Side-chain replacements in a minibinder against the flagellar protein FliS

The site considered here on FliS, a flagellar protein from Hyphomicrobiales, poses a problem of mixed chemistry. Leucine, isoleucine and proline side chains lie close to acidic and basic ones, so a binder must cover nonpolar surface while accommodating charges of both signs. All structures and binding effects described here are computed, and however plausible they appear, none has been measured.

Target sequence: MSTAYSSAISAYRKATTAVPPLSAVVLLYDEVLNSVVHAACHVRDKEFEQAHVRTQKAVTILKGLRQNLDMEAGGEVSEQLLDTYSKNILALNTTIGKKDAVERYKSIAAGLLELRNAWSKMTPFSERDADMLFIDIDGTREDTPATAGSAV

Starting binder sequence: MSEEIKEMEEELEEFKATVKILRRQLPKSGLSEEEQEEFNEALDRAENSFDDYYEAFVKEVKEEEEEEEQ

The 70-residue binder meets the target with two helices and the loop between them. Every replacement is made in the binder, and each variant is built on and compared with the template, meaning the best design up to that point.

(1) For p.Ser49Arg, the predicted binding verdict is favorable. Ser49, in the second helix, only grazes target Leu27. Arginine lies against Leu27 and forms a salt bridge with target Asp30, a pairing that probably outweighs the nearby like charge of target Arg116. This variant becomes the template.

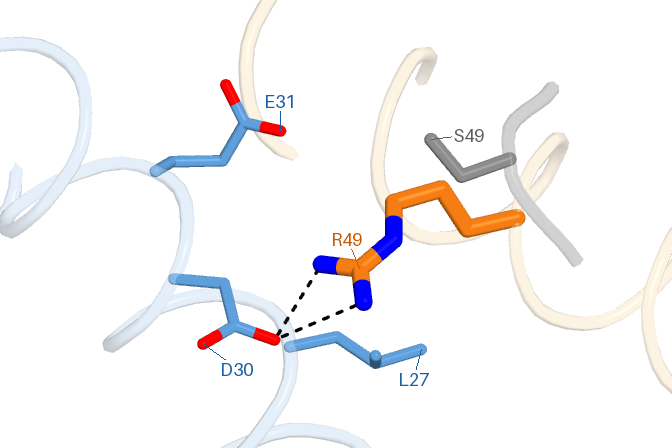
The p.Ser49Arg site with target Leu27, Asp30 and Glu31, with the old side chain gray, the new one orange and target residues blue. Here and below, any dashes link polar atoms that lie close in one sampled model; the description keeps to bonds found in a majority of the models.

(2) The variant combining p.Thr18Trp and p.Phe39Tyr is predicted to bind far less strongly than the template. In the first helix, Thr18 touches target Pro21, whereas tryptophan spreads over target residues 18 to 21, Ala24 and Leu28, and hydrogen-bonds to the Ala18 backbone. Tyr39 keeps the contacts with target Ile61 and Gly64. Binder Leu22 loses target Asn68, and binder Arg49 loses target Leu27 while gaining a bridge to Glu31. The bulk may displace neighbors, but the two replacements cannot be separated here.

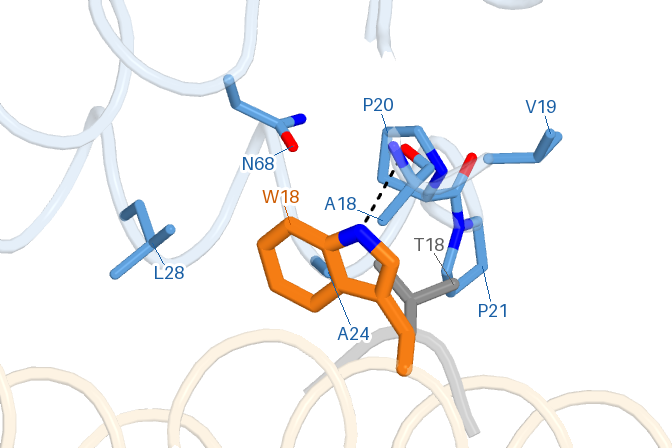
The p.Thr18Trp site with target Ala18, Val19, Pro20, Pro21, Ala24, Leu28 and Asn68.

(3) Computed affinity after p.Ala46Val stands far below that of the template. Ala46, in the second helix, rests on target Leu27, and valine reaches Leu28 as well. However, binder Arg49 no longer lies against target Asp30, and binder Tyr53 loses its hydrogen bond to the target Pro124 backbone. The branched side chain may wedge the helix away.

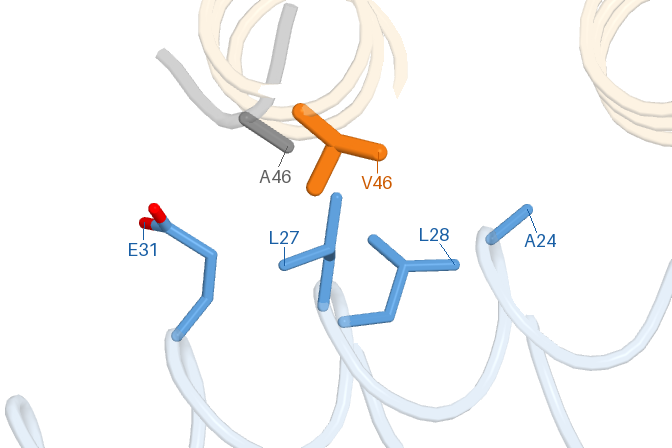
The p.Ala46Val site with target Ala24, Leu27, Leu28 and Glu31.

(4) Looking at p.Leu22Met, the modelled binding verdict is favorable. Leu22, in the first helix, contacts target Asn68. Methionine keeps that contact and adds target Leu28, presumably because its longer, flexible chain can reach the nonpolar surface. The replacement joins Arg49 in the template.

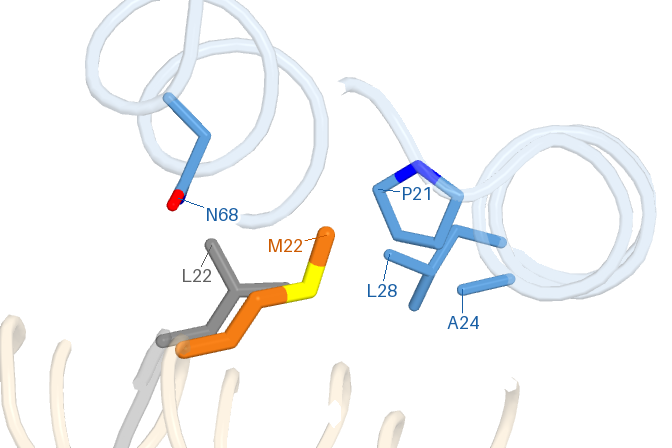
The p.Leu22Met site with target Pro21, Ala24, Leu28 and Asn68.

(5) It seems from the prediction that the variant with p.Glu11Asp and p.Leu31Pro binds far less strongly than the template. Glu11 originally lies against target Pro124, while Leu31, in the loop, brushes target Thr60 and Lys63. The variant cannot be placed reliably on the target. Either a shorter acid or a stiffened loop could be responsible.

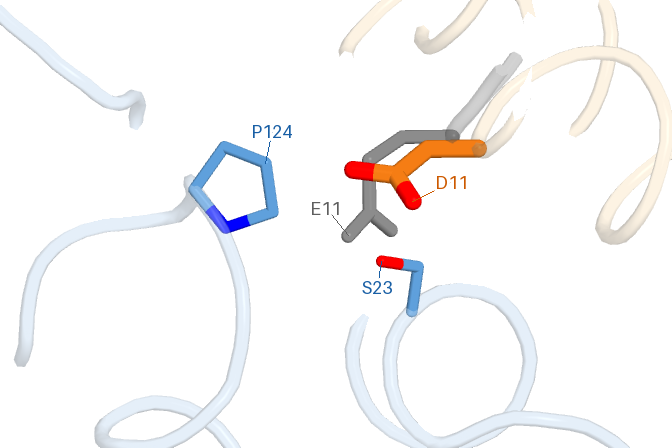
The p.Glu11Asp site with target Ser23 and Pro124.

(6) Expected affinity after p.Glu35Tyr falls far below that of the template. Glu35, early in the second helix, contacts target Thr60 and forms a salt bridge with Lys63. The variant yields no dependable complex, so its contacts are unknown, but a neutral ring cannot supply that charge pairing.

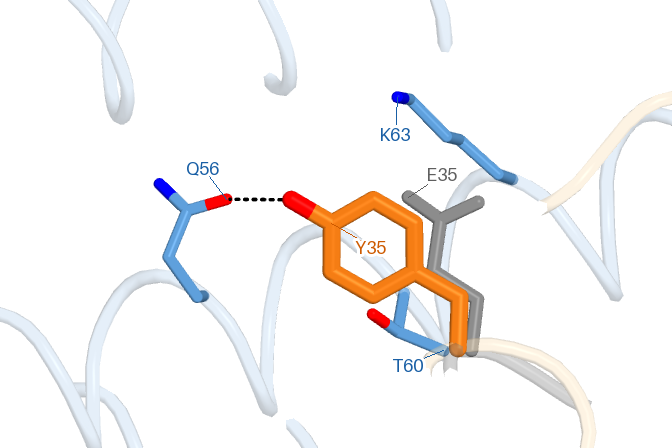
The p.Glu35Tyr site with target Gln56, Thr60 and Lys63.

(7) For p.Ala46Val, now on the Met22 template, the predicted verdict is unfavorable. Valine again adds target Leu28 to Leu27, and again the Arg49 packing against target Asp30 and the Tyr53 hydrogen bond disappear. Binder Arg49 gains a bridge to target Glu31, but the repeated losses suggest that position 46 has little spare room.

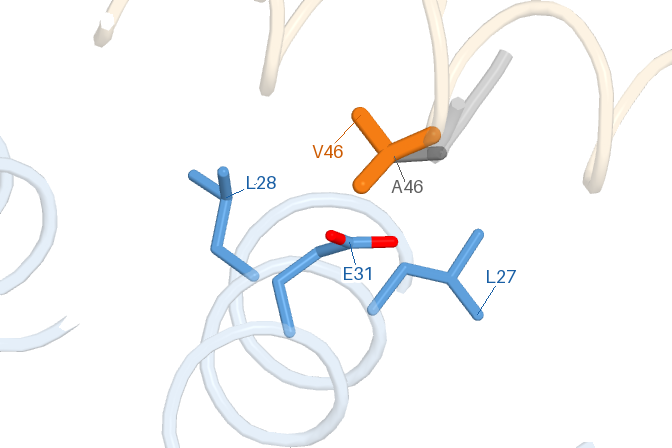
The p.Ala46Val site with target Leu27, Leu28 and Glu31.

(8) The p.Arg45His variant appears, by computation, to bind about as strongly as the template. Arg45, in the second helix, forms a salt bridge with target Glu31 but sits near the like charge of target Lys57. Histidine still touches Glu31 while shedding both the attraction and the repulsion, which may roughly cancel. The template retains arginine.

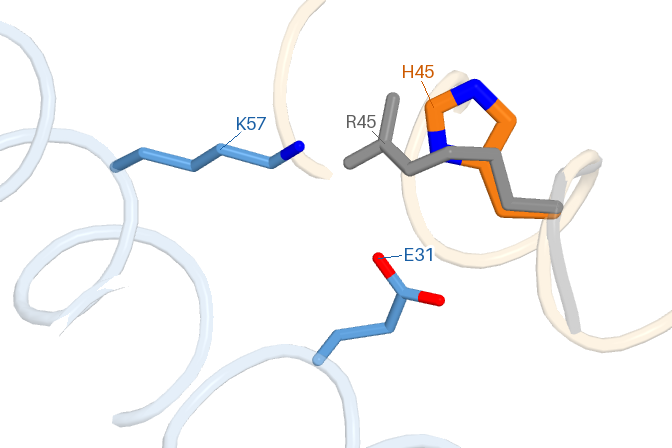
The p.Arg45His site with target Glu31 and Lys57.

(9) Modelled affinity after p.Glu35Pro lies far below that of the template. Proline makes only glancing contact with target Thr60 and gives up the bridge to Lys63. It may also disturb the helix, although the missing negative charge is the simpler explanation, since tyrosine lacks it too.

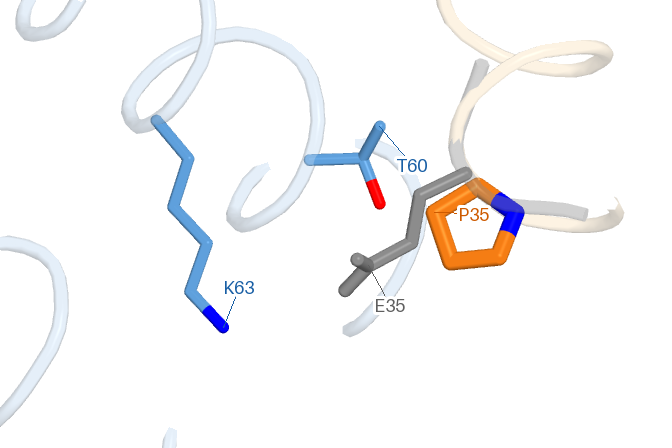
The p.Glu35Pro site with target Thr60 and Lys63.

(10) Looking at p.Thr18Trp alone, the computed verdict is unfavorable. Threonine touches target Ala24 in this template, and tryptophan adds Pro20, Pro21 and Leu28. Binder Leu31 gains target Lys63, but binder Met22 and Phe39 both lose target Leu28, and binder Phe15 loses target Ser23. The indole seems to compete for surface that its neighbors already cover.

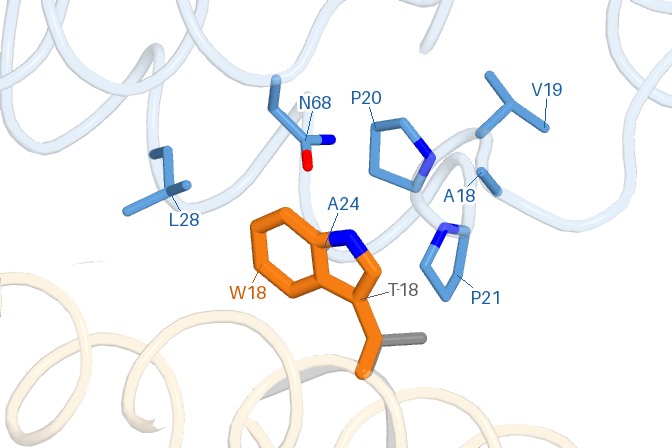
The p.Thr18Trp site with target Ala18, Val19, Pro20, Pro21, Ala24, Leu28 and Asn68.

(11) The variant carrying p.Met22Arg and p.Arg49Lys is expected to bind far less strongly than the template. Arg22 keeps target Asn68 but loses Leu28, and Lys49 bridges to target Glu31 instead of Asp30. Binder Phe50 also loses target Ser23, while binder Leu31 gains target Lys63. Both replacements remove contacts that accompanied earlier gains, so neither can be singled out.

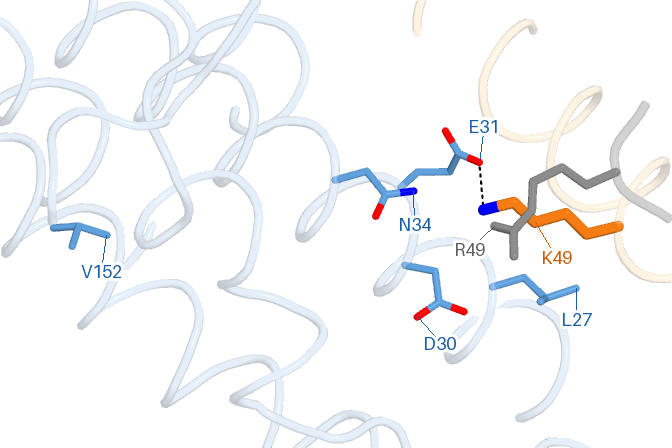
The p.Arg49Lys site with target Leu27, Asp30, Glu31, Asn34 and Val152.

(12) Predicted affinity after p.Ala42Arg stands far below that of the template. Ala42, in the second helix, sits against target Ile61, and with arginine no trustworthy arrangement emerges. A long, charged side chain probably cannot fit where a methyl group meets nonpolar surface.

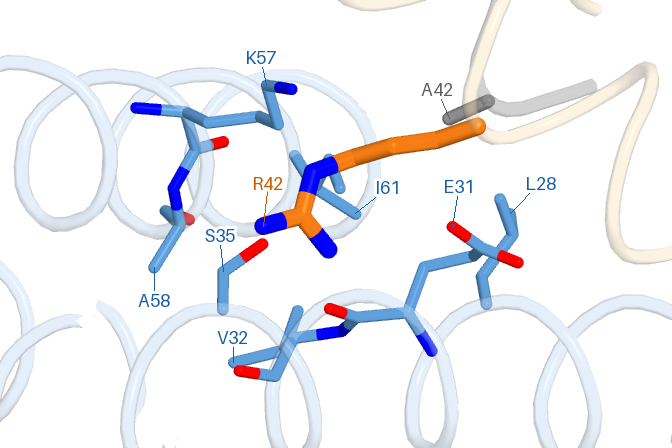
The p.Ala42Arg variant laid onto the earlier design's pose, with target Leu28, Glu31, Val32, Ser35, Lys57, Ala58 and Ile61.

(13) For p.Phe50Leu, the modelled verdict is strongly unfavorable. Phe50, in the second helix, spans target Ser23, Leu27 and Phe125, whereas the leucine variant has no well-defined placement. Hydrophobicity alone seems insufficient without the breadth of the aromatic ring.

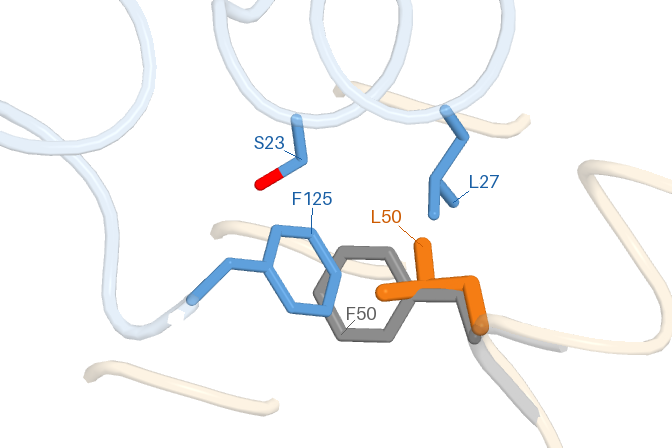
The p.Phe50Leu site with target Ser23, Leu27 and Phe125.

(14) It seems that the variant with p.Ser29His and p.Phe50Ile binds, in the model, far less strongly than the template. Ser29, in the loop, originally contacts target Gln67, but the variant's contacts cannot be established. Loss of the ring at position 50 could suffice, as with leucine, leaving the effect of histidine unknown.

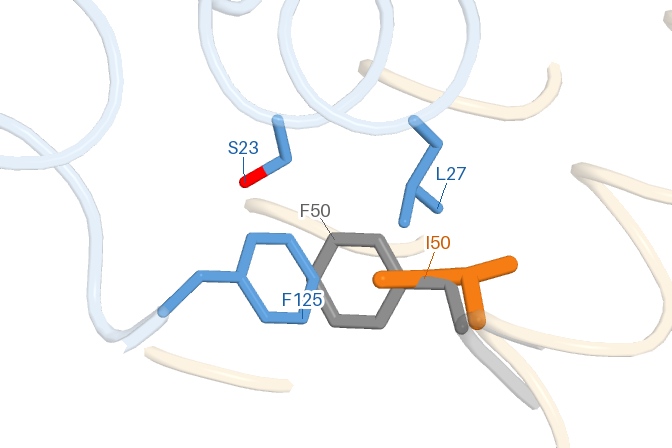
The p.Phe50Ile site with target Ser23, Leu27 and Phe125.

(15) Computed affinity after p.Phe15Gly with p.Glu41Asp is far below that of the template. Phe15, in the first helix, covers target Ser23, Ala24 and Leu27, while Glu41 has no consistent partner on the target. The resulting complex is too uncertain to interpret. The missing ring is a likely contributor, although both replacements could also destabilize their helices.

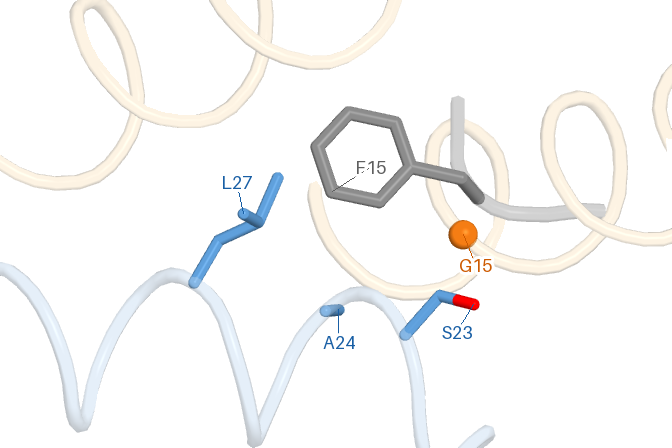
The p.Phe15Gly site with target Ser23, Ala24 and Leu27.

(16) Looking at p.Thr18Gly together with p.Glu38Ile, the predicted verdict is favorable. Gly18 gives up target Ala24 and merely skims Pro21. In the second helix, Ile38 settles against target Lys57 and Thr60, which glutamate hardly reaches. Binder Met22 gains target Pro20, and binder Leu31 gains target Lys63. Freed space and added nonpolar contact may both help, but their shares are unknown. Both replacements enter the template.

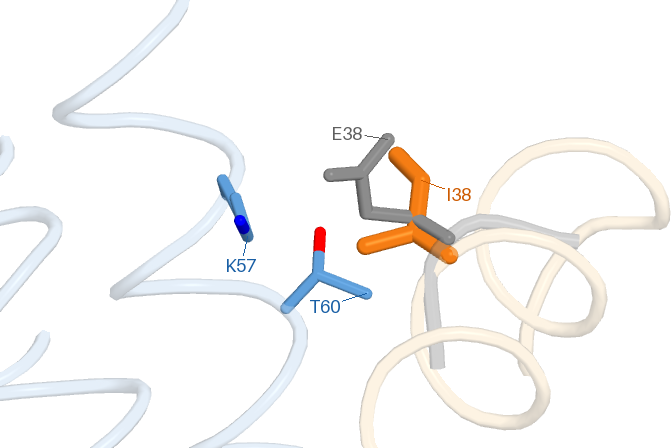
The p.Glu38Ile site with target Lys57 and Thr60.

(17) The p.Phe15Gly variant of this template is predicted to bind less strongly than the template itself. Glycine only brushes target Pro21, Ser23 and Ala24, and loses Leu27 entirely. Binder Phe50 gains target Ala24, but this apparently does not make up for the ring.

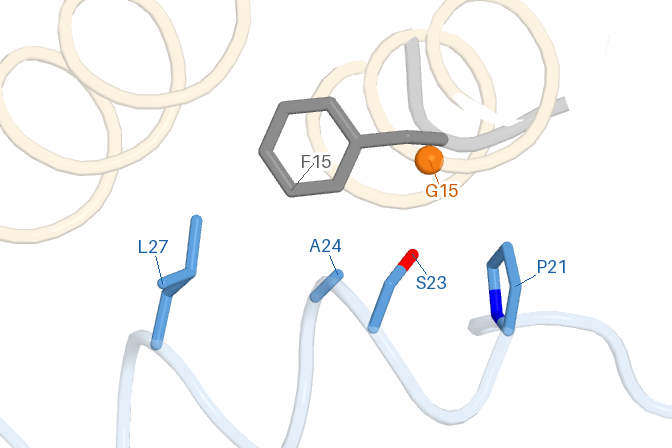
The p.Phe15Gly site with target Pro21, Ser23, Ala24 and Leu27.

The best design overall is variant 16, which carries p.Thr18Gly, p.Leu22Met, p.Glu38Ile and p.Ser49Arg. It is predicted to bind far better than the starting design, and its interface is modelled with confidence.

Final binder sequence: MSEEIKEMEEELEEFKAGVKIMRRQLPKSGLSEEEQEIFNEALDRAENRFDDYYEAFVKEVKEEEEEEEQ

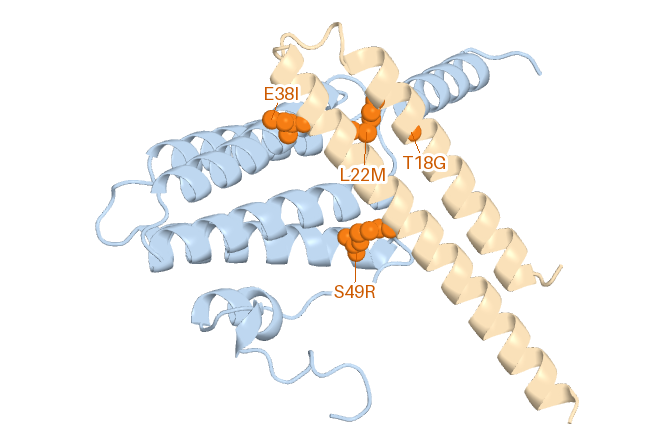
The whole final complex, with the target pale blue, the binder pale orange and the side chains that differ from the start as orange spheres.

The predictions favor a binder that covers the nonpolar surface around target Leu27 and Leu28 without crowding it. Aromatic rings at binder positions 15 and 50 flank Leu27, a flexible methionine at 22 reaches Leu28, and small alanines at 42 and 46 suit the close approach of the second helix. Binder Phe39 against target Ile61 and Gly64, and binder Tyr53 against target Pro124 and Phe125, extend this surface, although neither is tested alone. Glycine at 18 and isoleucine at 38 are favored as a pair.

Among the charges, the predictions favor glutamate at binder position 35 opposite target Lys63 and arginine at 49 opposite target Asp30, while position 45 accepts arginine or histidine. They argue against added bulk at 18, 42 or 46, against removing either ring at 15 or 50, and against neutralizing position 35. A larger side chain is a poor bargain when its new contacts cost its neighbors theirs.